Variants of a minibinder against the PTEN phosphatase domain

The target was the tensin-type phosphatase domain of PTEN, a lipid and protein phosphatase, from Dictyostelium discoideum. The site spanned helices, strands and loops, and combined hydrophobic side chains with charged residues and exposed backbone.

Target sequence: RRYQKNGYDLDLAYITDNIVAMGFPSEKVEGVFRNPMKDVQRFLDQYHKDHFKVYNLCSERVYDHSKFYGRVGYYPFDDHNAPQFEMIDAFCRDVDAWMKEDSKNIAVIHCKAGKGRTGLMICCWLMYCGMWKNTEDSLRFYAALRTYNQKGVTIPSQIRYVGYFGRSIRES

Starting binder, 80 residues: LEGLTPEERRKEIGRRYLAIGKEKAEAALAKAKTEEKRKNILSDASLFTNYITFSANNSNESMNPFAIDDFLEKFVERIQ

Predicted starting complex, target first:
């Protein structure tokens, strides 16, 4: 799914009113096909000025954090893999702290494609914040908002780790 | 919405979106030709309902019209 409104055409989707999933914001040639960095910056500055924090999940690519005013959380893990479990918890605490600073704040989460790795972290956050109690509902919700084909988080280890994190929340 | 407190406005916006979602779900169910399609419509309706209800009742949610309208559009697209 893409954001195609008001002159924008971005690989970007709102999952909730304060959680955004997107593809990698690139300055390079591939940005022409996904998310040009300048267009992402313009979008965020137009609609969420001073109220966004970007979370880069890519282990394979980075950018200067000044691109987003230093408001970048860096939680990298490899494509097709699950992160260390403690990283999921650290990510959720970071997002929670950011959201509590101002009711206008949003979190913008990306990996390369903005689907699998991004979906793992977003599904975990949705359970952490209390929107979804069970893992299946969190996964279904994410897939509905991010994809046309209901294939949001598909890698078995990623699905398992969402389940592990959901269980850890329910049992604490 | 004029003259409402922020909380009252949030809940009224929520009620209006739930009514729209119900109307769209009922229209889609009337057109559904298979039990699989009906099951999928109801599943998506429950996702929409929970999202709106959570947003309306959570003080940290702003009821951002960009995100809510975007979700409504995706919901309508999926149940067609």
């Amino acid at each position: 799914r893409r954001y195609q409104k008001n002159g924008y055409d971005l690989d970007l989707a709102y999952i909730t009113d304060n959680i955004v999933a997107m593809g990698f914001p690139s300055e390079k040639v591939e940005g022409v096909f996904r998310n040009p960095m300048k267009d992402v910056q313009r979008f965020l500055d137009q609609y969420h000025k001073d109220h966004f924090k970007v979370y880069n999940l890519c282990s394979e690519r980075v950018y200067d954090h000044s691109k987003f005013y230093g408001r970048v959380g860096y939680y990298p893990f490899d494509d097709h893999n699950a992160p260390q479990f403690e990283m999921i918890d650290a990510f959720c605490r970071d997002v929670d702290a950011w959201m509590k600073e101002d009711s206008k704040n949003i979190a913008v989460i990306h990996c390369k494609a903005g689907k699998g790795r991004t979906g793992l972290m977003i599904c975990c956050w949705l359970m952490y914040c209390g929107m979804w109690k069970n893992t299946e509902d969190s996964l279904r919700f994410y897939a509905a908002l991010r994809t046309y084909n209901q294939k949001g988080v598909t890698i078995p280890s990623q699905i398992r780790y969402v389940g592990y994190f959901g269980r850890s929340i329910r049992e604490s | 919405l004029e003259g409402l407190t922020p909380e009252e406005r949030r809940k009224e916006i929520g009620r209006r979106y739930l009514a729209i979602g119900k109307e769209k779900a009922e229209a889609a169910l009337a057109k559904a030709k298979t039990e699989e399609k009906r099951k999928n419509i109801l599943s998506d309706a429950s996702l929409f309902t929970n999202y709106i209800t959570f947003s309306a009742n959570n003080s940290n949610e702003s009821m951002n019209p960009f995100a809510i309208d975007d979700f409504l559009e995706k919901f309508v697209e999926r149940i067609q």

All structures and binding effects described here were predicted by computation, not measured in a laboratory.

At the start, the binder's helix 2 lay against target residues including Met131, Trp132 and Phe141. Helix 3 reached target Arg1, Tyr14 and Leu145, and the connecting loop passed target Asp17 and Asn18. Each candidate was made by editing the incumbent, the best binder so far, and was compared with it. Edits were carried forward only when a candidate became the incumbent.

(1) Met63 to Asn left predicted affinity about the same. This loop position traded marginal contact with target Asp17 for equally faint contact with target Tyr47 and His48. Neither side chain appeared to contribute much.

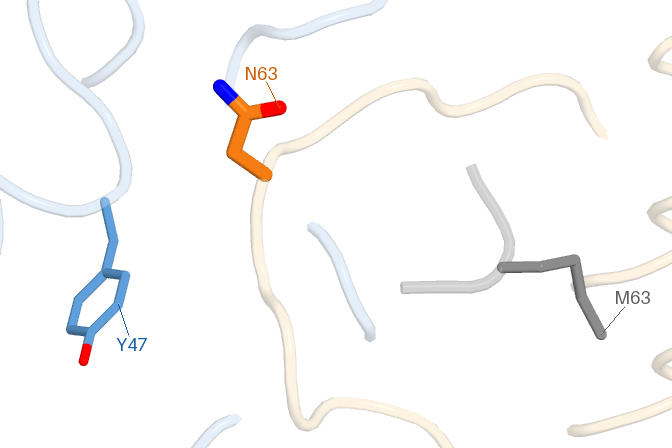
Met63 to Asn near target Tyr47, with the old binder laid onto the new pose, the old side chain gray, the new one orange and the target blue. Throughout, dashed lines are the polar contacts of just the one model drawn; the text goes by what most predictions agree on, which may be fewer bonds.

(2) Ser43 to Leu with Ser59 to Pro came out level in the prediction. Position 43, in helix 2, lost its hydrogen bond to target Arg140, while loop position 59, previously without a steady partner, only grazed target Ser103. The serine's bond was apparently dispensable or compensated.

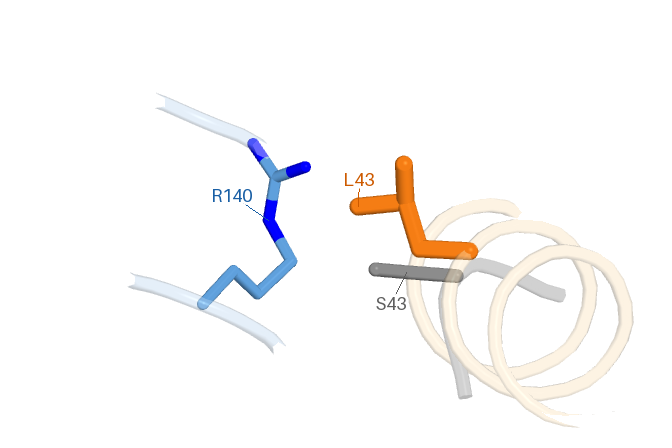
Ser43 to Leu beside target Arg140.

(3) Glu61 to Ser gave a large predicted gain and became the incumbent. The loop glutamate had hydrogen-bonded to target Asn18 but held a negative charge near target Asp17. The small, neutral serine bonded to that aspartate instead, and binder Asn60 gained contacts with target Asn18, Met99 and Lys100. Replacing repulsion with a hydrogen bond probably helped the loop settle.

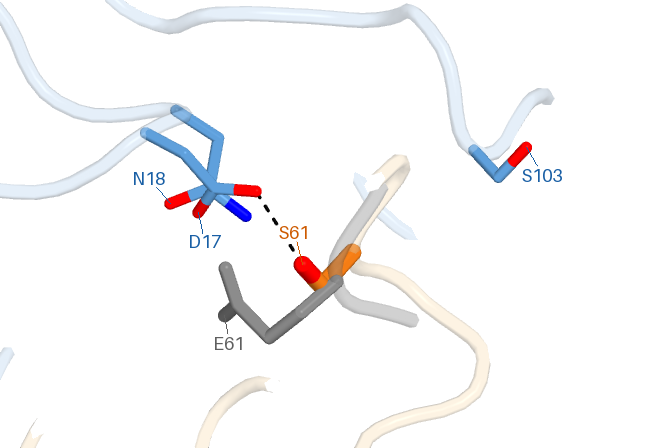
Glu61 to Ser with target Asp17, Asn18 and Ser103.

(4) With Ala67 to Tyr, predicted affinity fell. The alanine in helix 3 had rested against target Tyr14 and Asp17. Tyrosine kept both, reached target Thr16 and hydrogen-bonded to the backbone of target Ile15. Contacts disappeared elsewhere, however, including the bond from binder Lys74 to the backbone of target Leu145, suggesting that the ring disturbed the wider fit.

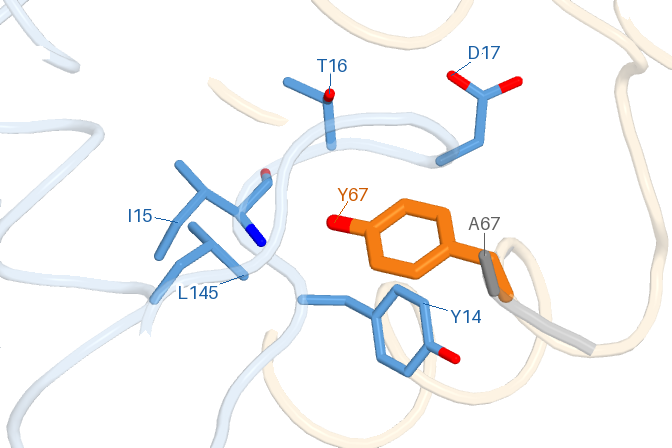
Ala67 to Tyr among target Tyr14, Ile15, Thr16, Asp17 and Leu145.

(5) Asp44 to Gln with Phe71 to Ala came out ahead in the prediction and became the incumbent. Position 44, in helix 2, went from no steady contact to brushing target Ala144. Position 71, in helix 3, gave up most of its packing against target Phe141 and Leu145. These local changes did not explain the gain, although new hydrogen bonds from binder Ser62 to target Asp17 and from binder Arg78 to target Ala144 suggested better seating overall. Neither edit was tested alone.

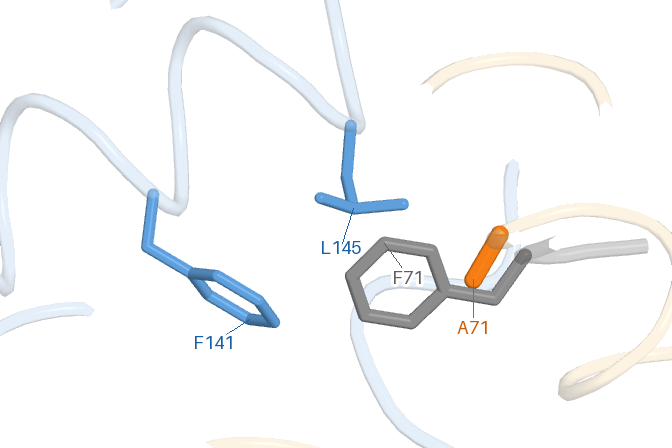
Phe71 to Ala beside target Phe141 and Leu145.

(6) Met63 to Leu made no appreciable difference to predicted affinity. In this incumbent, position 63 hydrogen-bonded to target Asp17 through its backbone. Leucine did the same, consistent with a contact that needed no particular side chain.

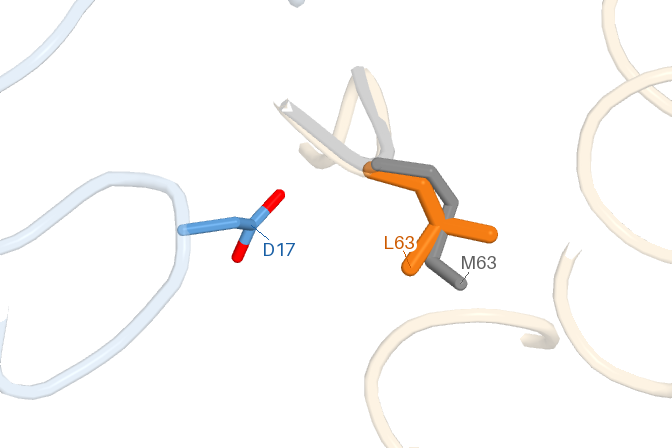
Met63 to Leu next to target Asp17.

(7) Ser43 to Glu with Asn50 to His brought neither a predicted gain nor a loss. Despite its opposite charge, glutamate made only slight contact with target Arg140, where serine had hydrogen-bonded. Further along helix 2, histidine preserved the asparagine's bond to the backbone of target Met131 and its contact with target Trp132, and added packing against the methionine.

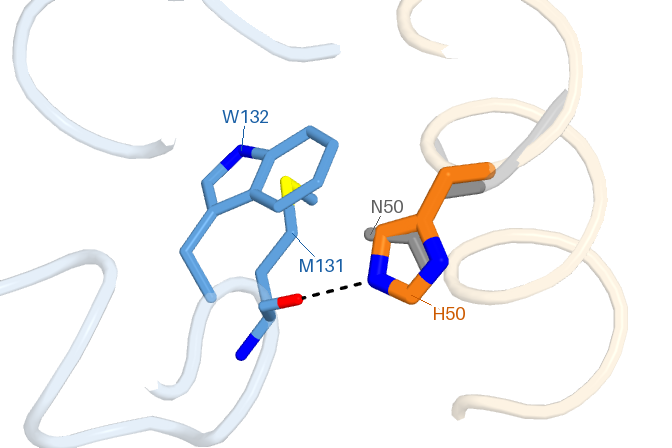
Asn50 to His with target Met131 and Trp132.

(8) Predicted affinity held steady after Asn60 to Gly with Arg78 to Asn. In the loop, glycine lost the backbone bond to target Asn18 and the packing against target Met99 and Lys100. In helix 3, Asn78 kept the arginine's bond to the backbone of target Ala144 and added bonds to target Arg1 and Gln150. The effects may have cancelled, or both may have been small.

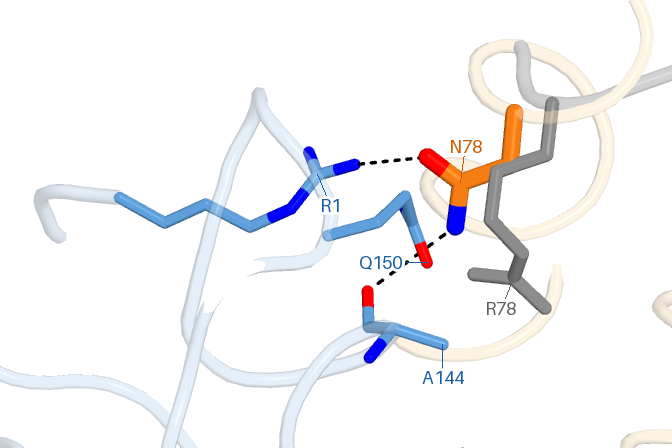
Arg78 to Asn among target Arg1, Ala144 and Gln150.

(9) Phe54 to Trp roughly matched the incumbent in the prediction. At this helix 2 position both rings covered target Cys129, Gly130 and Met131, so the patch seemed to accommodate a larger aromatic group without rewarding it.

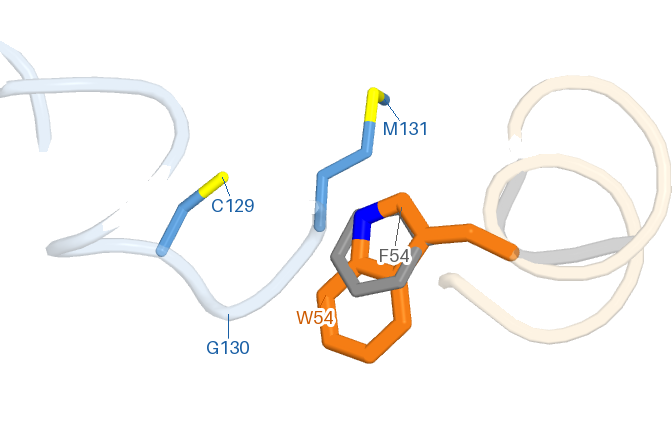
Phe54 to Trp beside target Cys129, Gly130 and Met131.

(10) Asn60 to Val left predicted affinity essentially unchanged. Valine retained the backbone bond to target Asn18 and still leaned on target Met99 and Lys100, suggesting that the side-chain amide was unnecessary.

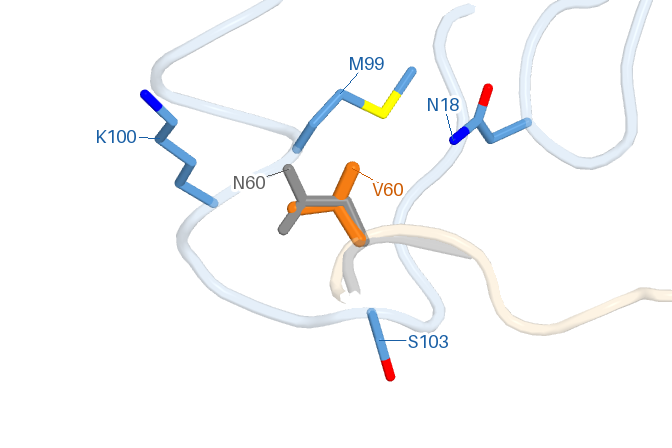
Asn60 to Val with target Asn18, Met99, Lys100 and Ser103.

(11) Asn50 to Leu caused a large predicted loss. Leucine still touched target Trp132, but its nonpolar side chain could not hydrogen-bond to the backbone of target Met131. Binder Ser43 and Leu47 also lost contacts with target Arg140, and Leu47 with target Phe141. Since histidine had kept the bond and been tolerated, this polar link probably helped position helix 2.

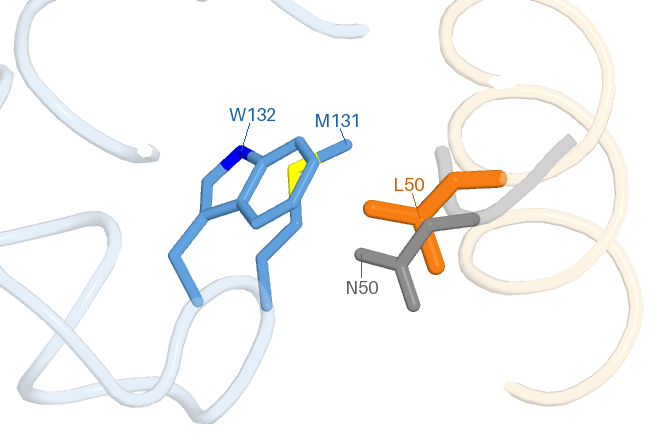
Asn50 to Leu beside target Met131 and Trp132.

(12) Predicted affinity rose slightly with Phe66 to Ile and Arg78 to Asn, and this candidate became the incumbent. In helix 3, isoleucine met target Tyr14 and Tyr47 as phenylalanine had. Asn78 again added hydrogen bonds to target Arg1 and Gln150, and the edit removed a positive charge near the target's arginine. That chemistry plausibly helped, but the gain could not be assigned to either edit.

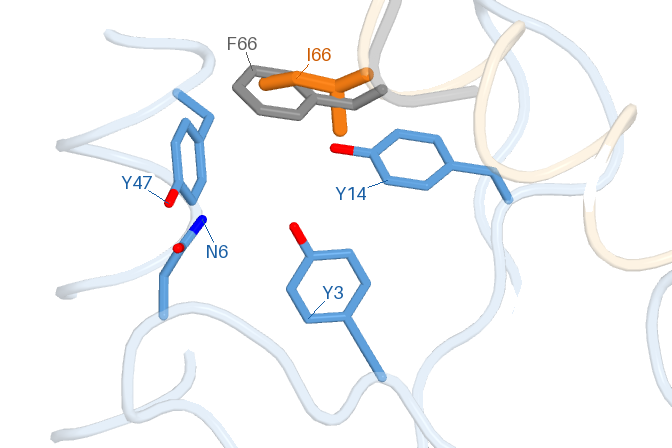
Phe66 to Ile among target Tyr3, Asn6, Tyr14 and Tyr47.

(13) Phe54 to Tyr with Ala71 to Trp came out behind in the prediction. Tyrosine kept the old ring's contacts and added a hydrogen bond to the backbone of target Cys129. Tryptophan restored packing against target Phe141 and Leu145, while binder Asn78 lost its bond to target Gln150. Taken with candidates 5 and 9, this hinted that bulk at position 71 was unfavorable, though the edits were not separated.

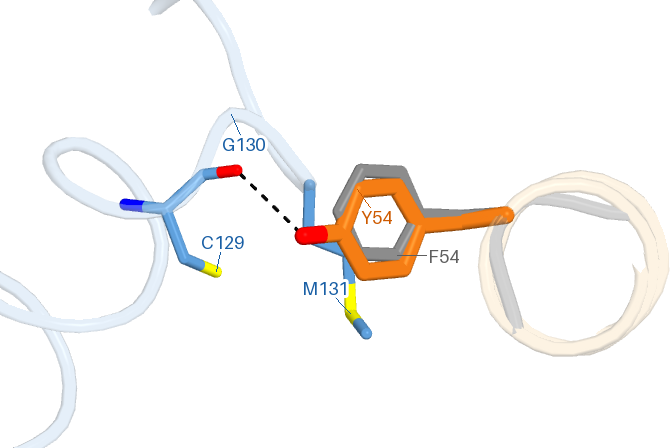
Phe54 to Tyr with target Cys129, Gly130 and Met131.

(14) Asn50 to His, now alone, came out level in the prediction. Like asparagine, histidine bonded to the backbone of target Met131 and lay against target Trp132. This supported the inference that the hydrogen bond mattered more than which residue supplied it.

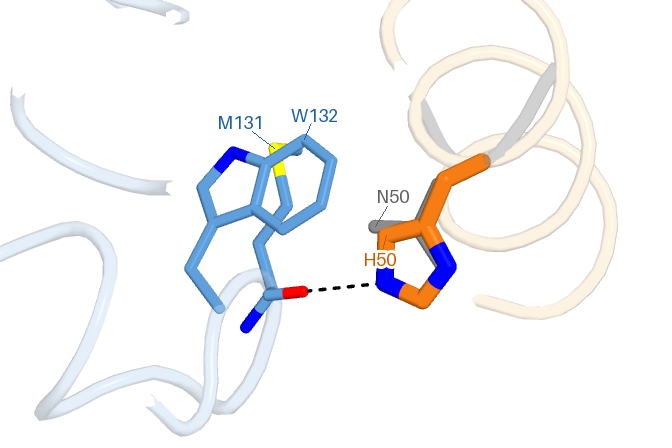
Asn50 to His next to target Met131 and Trp132.

(15) Ala67 to Leu with Lys74 to Met scarcely shifted predicted affinity. Leucine kept the alanine's contacts with target Tyr14 and Asp17. Also in helix 3, methionine remained against target Arg1 and Leu145, but exchanged the lysine's hydrogen bonds to target Tyr14 and Leu145 for one between its own backbone and target Arg1. New packing by binder Phe75 may have offset losses at binder Ser43 and Asn60.

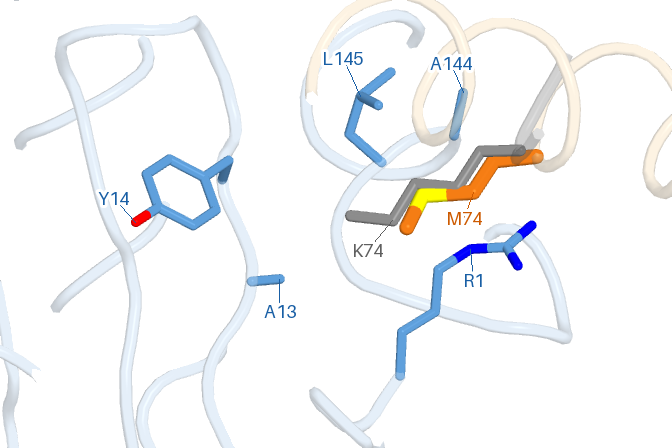
Lys74 to Met among target Arg1, Ala13, Tyr14, Ala144 and Leu145.

(16) Asn78 to Lys produced no clear predicted gain or loss. Lysine gave up the asparagine's hydrogen bonds and brought positive charge near target Arg1. It also lay along target Ala144 and Gln150 and bonded to the backbone of target Thr147, which may have compensated.

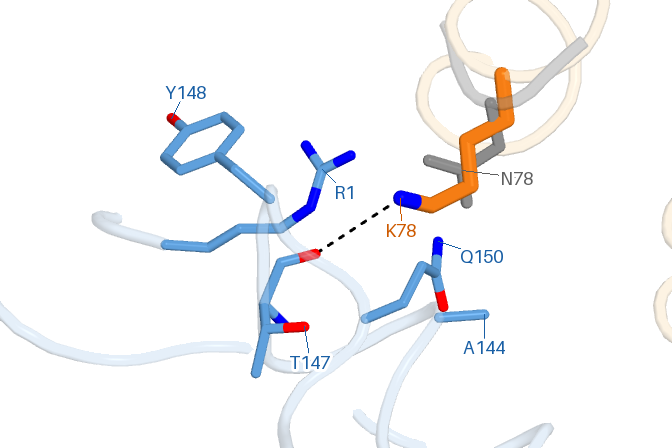
Asn78 to Lys with target Arg1, Ala144, Thr147, Tyr148 and Gln150.

The best design overall was candidate 12, which carried Asp44 to Gln, Glu61 to Ser, Phe66 to Ile, Phe71 to Ala and Arg78 to Asn. It came out far ahead of the start in the prediction, and its interface was modelled with confidence.

Final binder: LEGLTPEERRKEIGRRYLAIGKEKAEAALAKAKTEEKRKNILSQASLFTNYITFSANNSNSSMNPIAIDDALEKFVENIQ

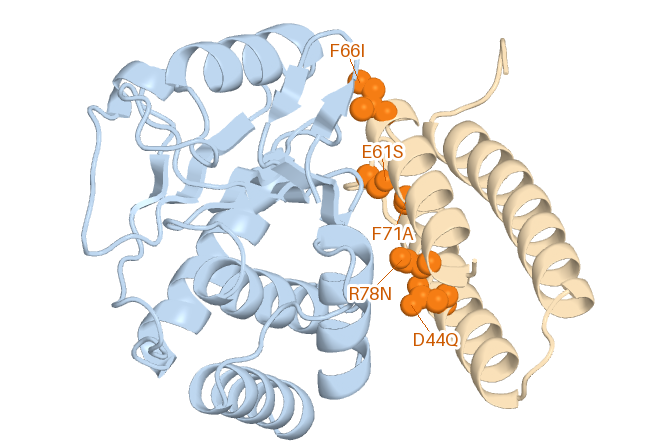
The final complex, with the target pale blue, the binder pale orange and side chains that differ from the start as orange spheres.

The predictions most clearly favored two polar features in the binder: a small, neutral hydrogen-bonding residue at position 61, facing target Asp17, and Asn or His at position 50 to bond with the backbone of target Met131. Binder Leu47, Tyr51 and an aromatic ring at 54 covered the surface around target Met131, Trp132 and Phe141, although positions 47 and 51 were never varied. Loop positions 60 and 63 bonded through their backbones and tolerated other side chains.

On helix 3, the favored combination was a hydrophobic Ile66, small residues at 67 and 71, and a polar Asn78, with the unvaried Glu73 and Glu77 forming salt bridges to target Lys5 and Arg1. Much of this evidence came from paired edits, and Leu67 and Lys78 were also tolerated. The predictions disfavored an acidic residue at 61, a nonpolar one at 50, tyrosine at 67 and, less certainly, a large ring at 71, even though both rings added local contacts.